The starting design is a 65-residue minibinder that lays its first and third helices against a DUF7793 domain-containing protein from a Flavobacteriales bacterium. The structures are all models, and every effect on binding comes from scoring a predicted interface, with nothing measured.

The target sequence is MQKEHPRMIETRSATLELVSEALVELRFKPDVKLDVERMAEVVHAKRELIAGRHMDVLAVFPVELDFELGVLNVDHHAEHGGCHGARRLALAARSAFNQRIFDIYFRYHPRPHPTGVFLTEEDARKWLAVGIPEPSAS

The starting binder is LSSEFLKFATELIRIYKEAVKLYSSKKERMDYFFDRKEKASKNYGEFSEKEKNFTKDLIDFYFGN

The two are predicted to dock like this:
């Protein structure tokens, strides 16, 4: 029991689950305003679940867009260059409005890893199921 | 994008949602939005060219074709 990593962590803003050795899922709660402080809790929990592994991340957002745009800065920006951090990030926006806001945001804040913004969770999972070509040895 | 700008952009999203709730015509929504945007902008300093372009993209999304 002493060495087990948690497989699921609940925070005020989201439930995080280690679905496999290759995928962590973040599910943001609809009834909580998501601000930078609450997102920092989520990021900390994600780091604990991942434990330094190179994993795909699926982030599922609520239909209503009631959050500070600054939350998108907390985890996904410049923390990791090269082969560290998230392998790929898929965001399930769950509304056309959310999807467009995320698309605009990432146009001005490109990520060092593949990042996809999708309308539905199904489309996000399809994208994560397709392998991304491995870069040549560097 | 600065955290101050992202706070402003969050306000613009809120203002647009209010305009949609209050009015059905594009003209009335634009009038409401730009009036409130002008008032909100007074609480902020100058934004960078990148940040101004972000704002333009939001407005184009809201009121573009």
């Amino acid at each position: 029991m002493q060495k087990e990593h948690p497989r699921m962590i609940e925070t005020r803003s989201a439930t995080l689950e280690l679905v496999s050795e290759a995928l962590v899922e973040l599910r943001f709660k609809p009834d909580v305003k998501l601000d930078v402080e609450r997102m920092a809790e989520v990021v900390h929990a994600k780091r604990e679940l991942i434990a330094g592994r190179h994993m795909d991340v699926l982030a599922v957002f609520p239909v209503e867009l009631d959050f500070e745009l600054g939350v998108l800065n907390v985890d996904h920006h410049a923390e990791h260059g090269g082969c560290h951090g998230a392998r790929r990030l898929a965001l399930a926006a769950r509304s056309a409005f959310n999807q467009r806001i995320f698309d605009i945001y990432f146009r001005y804040h490109p990520r060092p890893h593949p990042t996809g913004v999708f309308l539905t969770e199904e489309d996000a999972r399809k994208w994560l199921a397709v392998g991304i070509p491995e870069p040549s040895a560097s | 994008l600065s955290s101050e700008f992202l706070k402003f952009a969050t306000e613009l999203i809120r203002i647009y949602k209010e305009a949609v709730k209050l009015y059905s015509s594009k003209k009335e929504r634009m009038d409401y939005f730009f009036d409130r945007k002008e008032k909100a902008s007074k609480n902020y300093g100058e934004f960078s060219e990148k940040e101004k372009n972000f704002t333009k993209d939001l407005i184009d999304f809201y009121f573009g074709n």

Helix 1 runs along the target's L65 to G70 and reaches F97 and I101. Helix 3 lies against the target helix spanning F97 to Y108. Each candidate is built on, and compared with, the best design so far, which we call the template.

We begin with L to Y at position 1, in the binder's opening loop, where the leucine rests against the target's Y105 and Y108. Computed binding goes down sharply. The model cannot place this candidate reliably, so we have no new contacts to read, but a rigid ring may fit poorly beside those tyrosines.

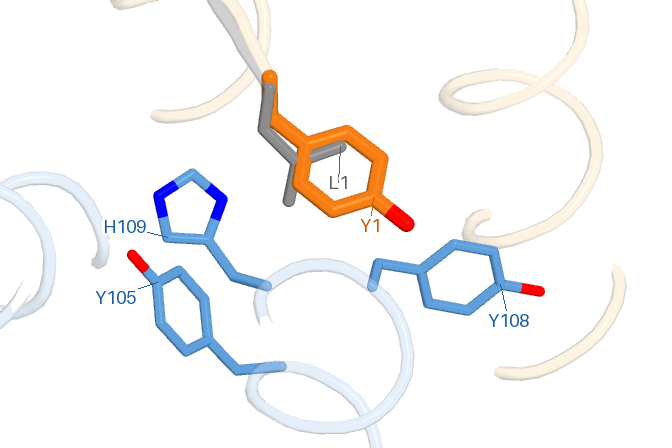
L to Y at position 1 is overlaid near target Y105, Y108 and H109, with the old side chain gray, the new one orange and target residues blue. Here and below, any dashes link polar atoms that lie close in one sampled model; the text counts only contacts that most of the models share.

Next comes K to G at position 17, in helix 1. This lysine hydrogen-bonds to the backbone of target L65 and leans on F97. Predicted affinity falls steeply, and no dependable pose emerges. Glycine can supply neither interaction, and it probably loosens the helix too.

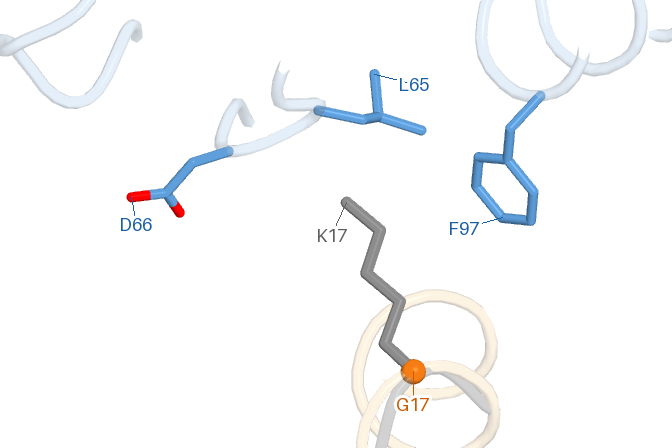
K to G at position 17 is overlaid near target L65, D66 and F97.

Now we pair T to K at position 10 with F to L at position 61. T10, in helix 1, touches target E68 and hydrogen-bonds to the L69 backbone, while F61, in helix 3, covers target F97, R100 and I101. The pair is predicted to bind far more weakly, and its placement is uncertain. Losing either the short hydroxyl side chain or the broad ring could be responsible.

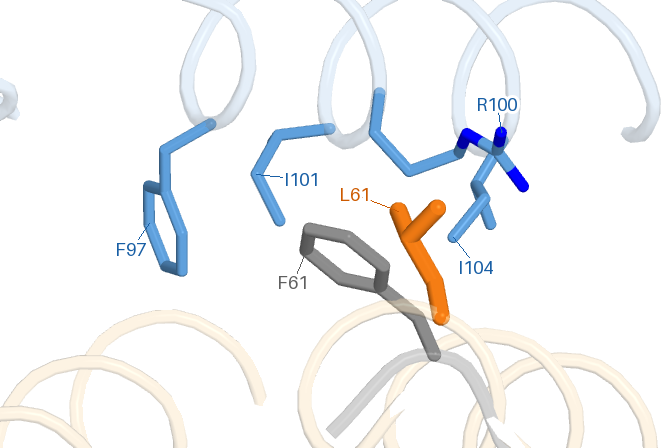
F to L at position 61 is overlaid near target F97, R100, I101 and I104.

In helix 3, we try F to D at position 54 and D to Q at position 57. F54 nestles among target L69, I104, Y105 and Y108. D57 touches I104, forms a salt bridge with R107 and hydrogen-bonds to Y108. These substitutions are predicted to impair binding severely, leaving no trustworthy pose. Plausibly, a charge is unwelcome in that greasy patch, and neutral glutamine gives up the salt bridge.

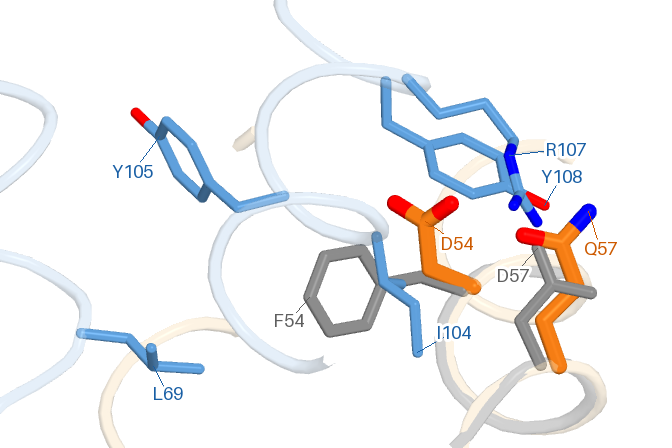
F to D at position 54 and D to Q at position 57 are overlaid near target L69, I104, Y105, R107 and Y108.

Another candidate combines L to M at position 1 with K to E at position 50. Both original residues touch target Y108, and K50, in helix 3, also hydrogen-bonds to its backbone. The combination is predicted to be very harmful, and the model finds no convincing placement. Glutamate cannot donate lysine's hydrogen bond, though the methionine may share the blame.

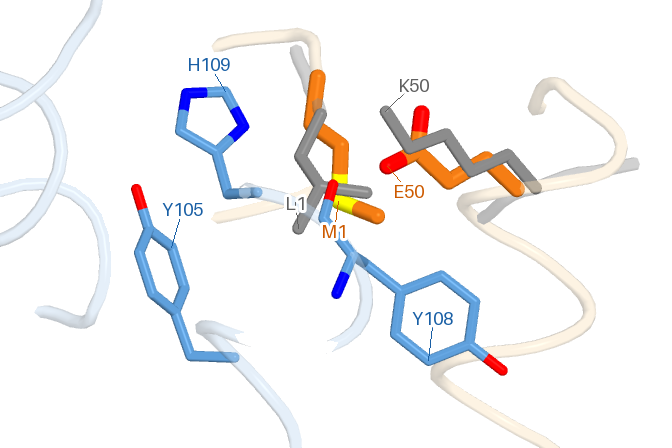
L to M at position 1 and K to E at position 50 are overlaid near target Y105, Y108 and H109.

Take L to Y at position 6 together with F to H at position 61. L6, in helix 1, contacts target L69, G70 and Y105, and F61 covers the patch around F97. Predicted affinity falls. Y6 keeps the leucine's partners and adds hydrogen bonds to target N73 and H109, while H61 retains F97 and R100 but loses I101. Those added bonds may not make up for crowding at 6 or a smaller, more polar ring at 61.

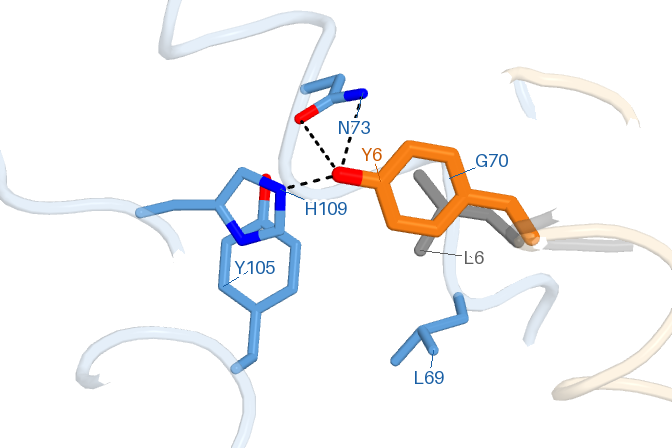
L to Y at position 6 is shown with target L69, G70, N73, Y105 and H109.

Then we try L to D at position 6 alone, replacing the same contact with target L69, G70 and Y105. Computed binding goes up, and this becomes the template. The aspartate only grazes target N73, but the whole binder shifts. Its Y16, L58 and F61 gain contacts with target L69, L72 and F67, respectively, while T10 loses its hydrogen bond and I13 leaves F97 and I101. A smaller, polar residue may let the helices settle differently.

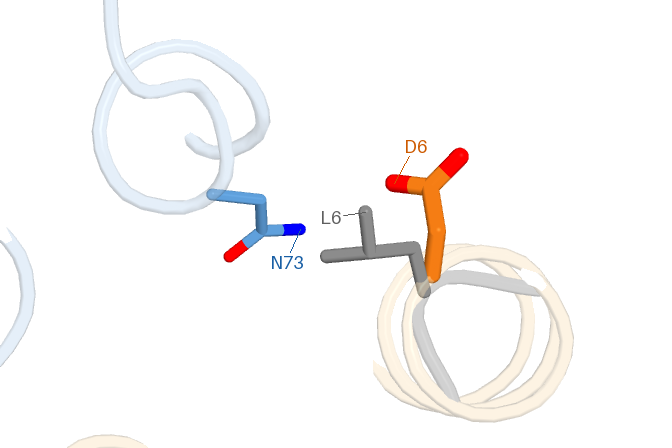
L to D at position 6 is overlaid near target N73.

The next candidate carries T to R at position 10, K to A at position 17, D to R at position 57 and N to S at position 65. In this template, T10 brushes target N73, K17 forms a salt bridge with E68, D57 holds R107 and Y108, and the backbone of the terminal N65 hydrogen-bonds to R100. Predicted affinity falls a long way, and the pose is unreliable. Both salt bridges are given up, and arginine at 57 would face a like charge, but we cannot separate these effects.

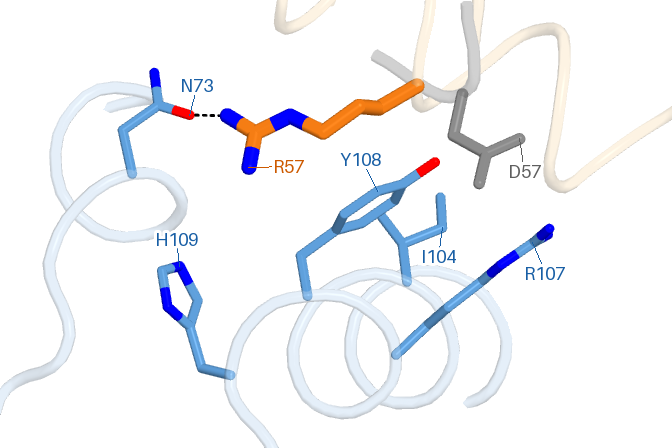
D to R at position 57 is shown with target N73, I104, R107, Y108 and H109.

Consider F to M at position 54, where the ring now touches only target Y108. This candidate is predicted to bind much more weakly. Methionine still meets Y108 and adds a hydrogen bond to it through its own backbone, so the contacts do not explain the drop.

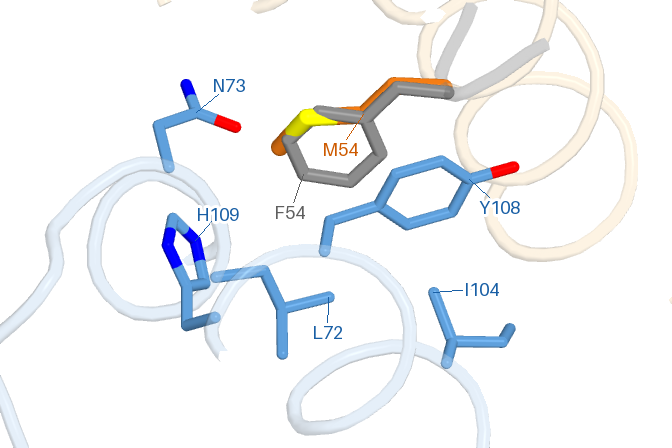
F to M at position 54 is shown with target L72, N73, I104, Y108 and H109.

Back in helix 1, we try A to M at position 9, where alanine just skims target N73. Computed binding goes down heavily, with no settled pose. Perhaps the longer side chain lacks room in this arrangement.

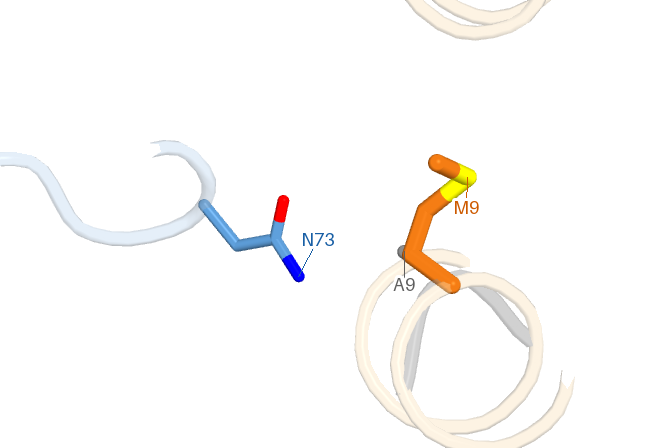
A to M at position 9 is overlaid near target N73.

Now S to E at position 3 accompanies F to M at position 54. S3, in helix 1, makes no lasting contact with the target, and F54 rests on Y108. The pair is predicted to impair binding, though less than M54 alone. M54 behaves as before and E3 stays clear of the target, leaving the milder loss unexplained.

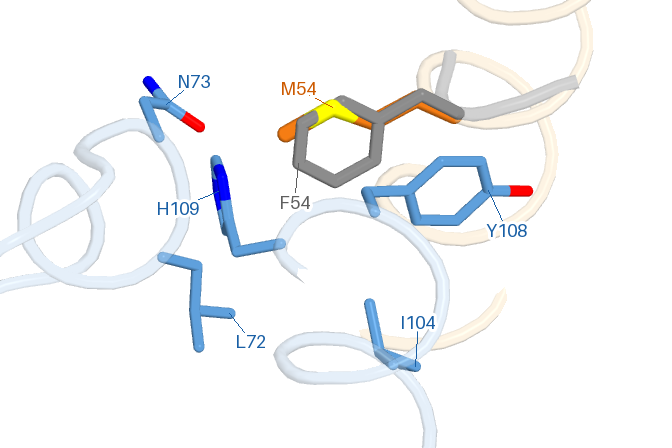
F to M at position 54 is shown with target L72, N73, I104, Y108 and H109.

We then combine A to M at position 9 with Y to F at position 62. A9 skims target N73, and Y62, in helix 3, lies against target L69. This candidate is predicted to bind more tightly and becomes the template. The binder shifts again, with M9 lightly touching L69 and F62 meeting F97. L1 gains target Y108 and H109 and D6 gains G70, while the contacts that Y16, L58 and F61 had picked up disappear. Since M9 alone was predicted to be very harmful, F62 makes the difference in this pairing, perhaps because shedding the hydroxyl favors a pose that accommodates methionine. F62 is never tested alone.

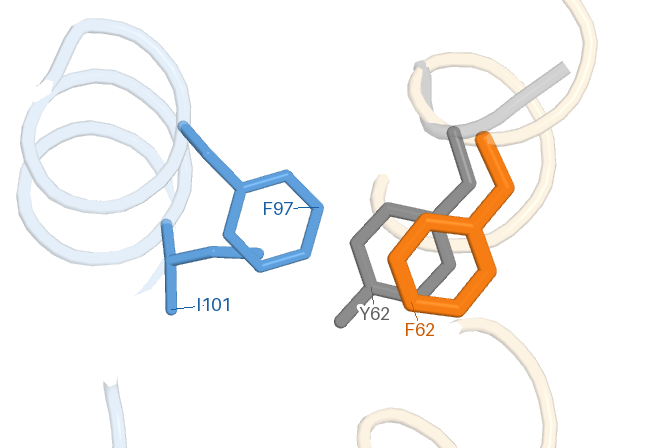
Y to F at position 62 is overlaid near target F97 and I101.

Next we make L to I at position 1, I to S at position 13, R to A at position 14 and N to Y at position 53. L1 touches target Y108 and H109. In helix 1, I13 is tucked against target L69, F97 and I101, and R14 sits near the like-charged K33. N53, in helix 3, touches Y108 and hydrogen-bonds to it through its backbone. The set is predicted to be strongly harmful and yields no credible pose. Serine in a hydrophobic cluster is a natural suspect, although nothing isolates it.

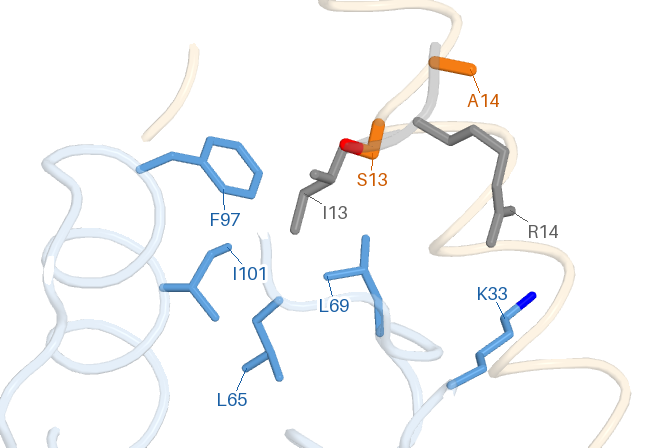
I to S at position 13 and R to A at position 14 are shown with target K33, L65, L69, F97 and I101.

Here we pair T to S at position 10 with D to G at position 57. T10 again touches target E68 and bonds to the L69 backbone, while D57 holds R107 and Y108. Predicted affinity falls drastically, and the placement is doubtful. Serine keeps a hydroxyl, whereas glycine removes the acidic group and may weaken the helix, so position 57 seems the likelier cause.

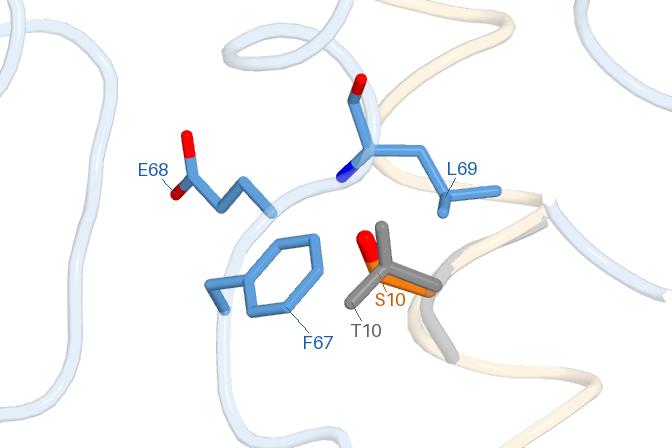
T to S at position 10 is overlaid near target F67, E68 and L69.

Moving to helix 2, we try R to Q at position 36, which has no persistent target contact. The substitution is predicted to be harmless, with essentially no change, and the template stays. Glutamine is also clear of the interface, which probably explains the indifference.

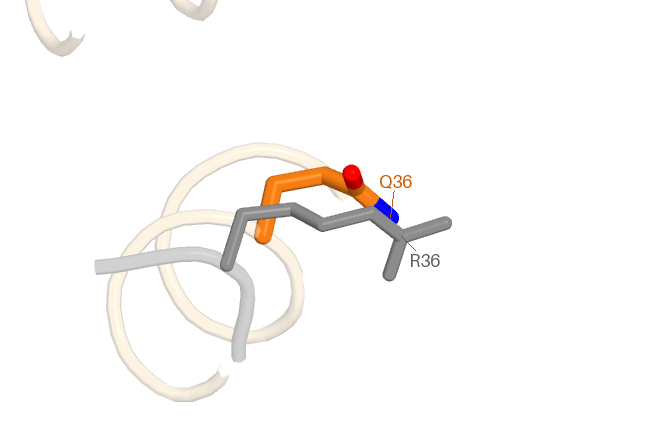
R to Q at position 36 is shown, with no target residue close enough to draw.

Now take D to E at position 35 and A to L at position 40, in helix 2, with F to M at position 54 and T to K at position 55. Only F54 steadily contacts the target, at I104, Y105 and Y108. Together they are predicted to improve binding, and all are carried forward. M54 keeps those partners and adds H109, the other new residues stay off the target, and the binder's R14 gains a salt bridge with target D66. Flexible methionine may suit this pose better than the earlier one, or the other substitutions may help indirectly. None can take the credit alone.

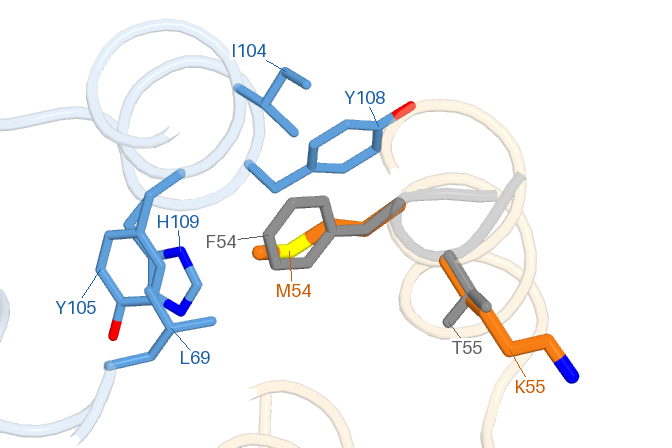
F to M at position 54 and T to K at position 55 are shown with target L69, I104, Y105, Y108 and H109.

That candidate is the best overall, with a confidently modelled interface and predicted affinity far above the start. It carries D6, M9, E35, L40, M54, K55 and F62.

Its sequence is LSSEFDKFMTELIRIYKEAVKLYSSKKERMDYFFERKEKLSKNYGEFSEKEKNMKKDLIDFFFGN

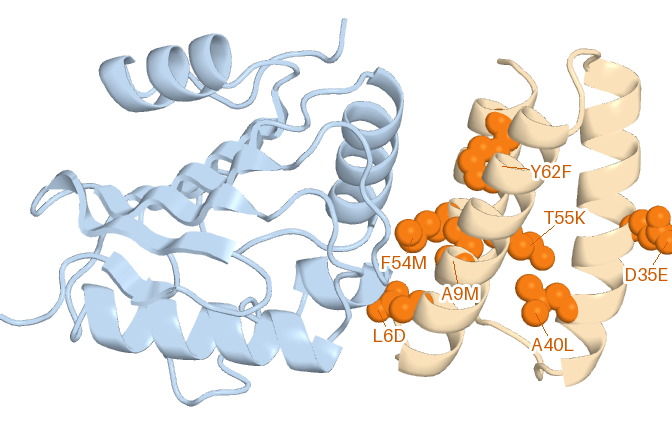
The final complex has the target in pale blue, the binder in pale orange and the side chains that differ from the start as orange spheres.

So what does this target want? The predictions favor hydrophobic cover for its L69, F97 and I101, supplied by the binder's M9, I13, Y16, F61 and F62. Around the target's Y108 they favor leucine at 1, K50 and N53 with their hydrogen bonds, and a nonpolar residue at 54. Methionine at 9 or 54 is favored only alongside other substitutions.

At the polar edges, they favor a small residue such as aspartate at 6, which finally hydrogen-bonds to target Y105, and T10 and K17 bonding to the target backbone. The binder's R14 pairs with target D66, and its D57 with target R107. The predictions argue against tyrosine at 1 and glycine at 17. More tentatively, since these changes came in groups, they discourage polar residues at 13, 54 or 61, a charge reversal at 50, and giving up the acid at 57.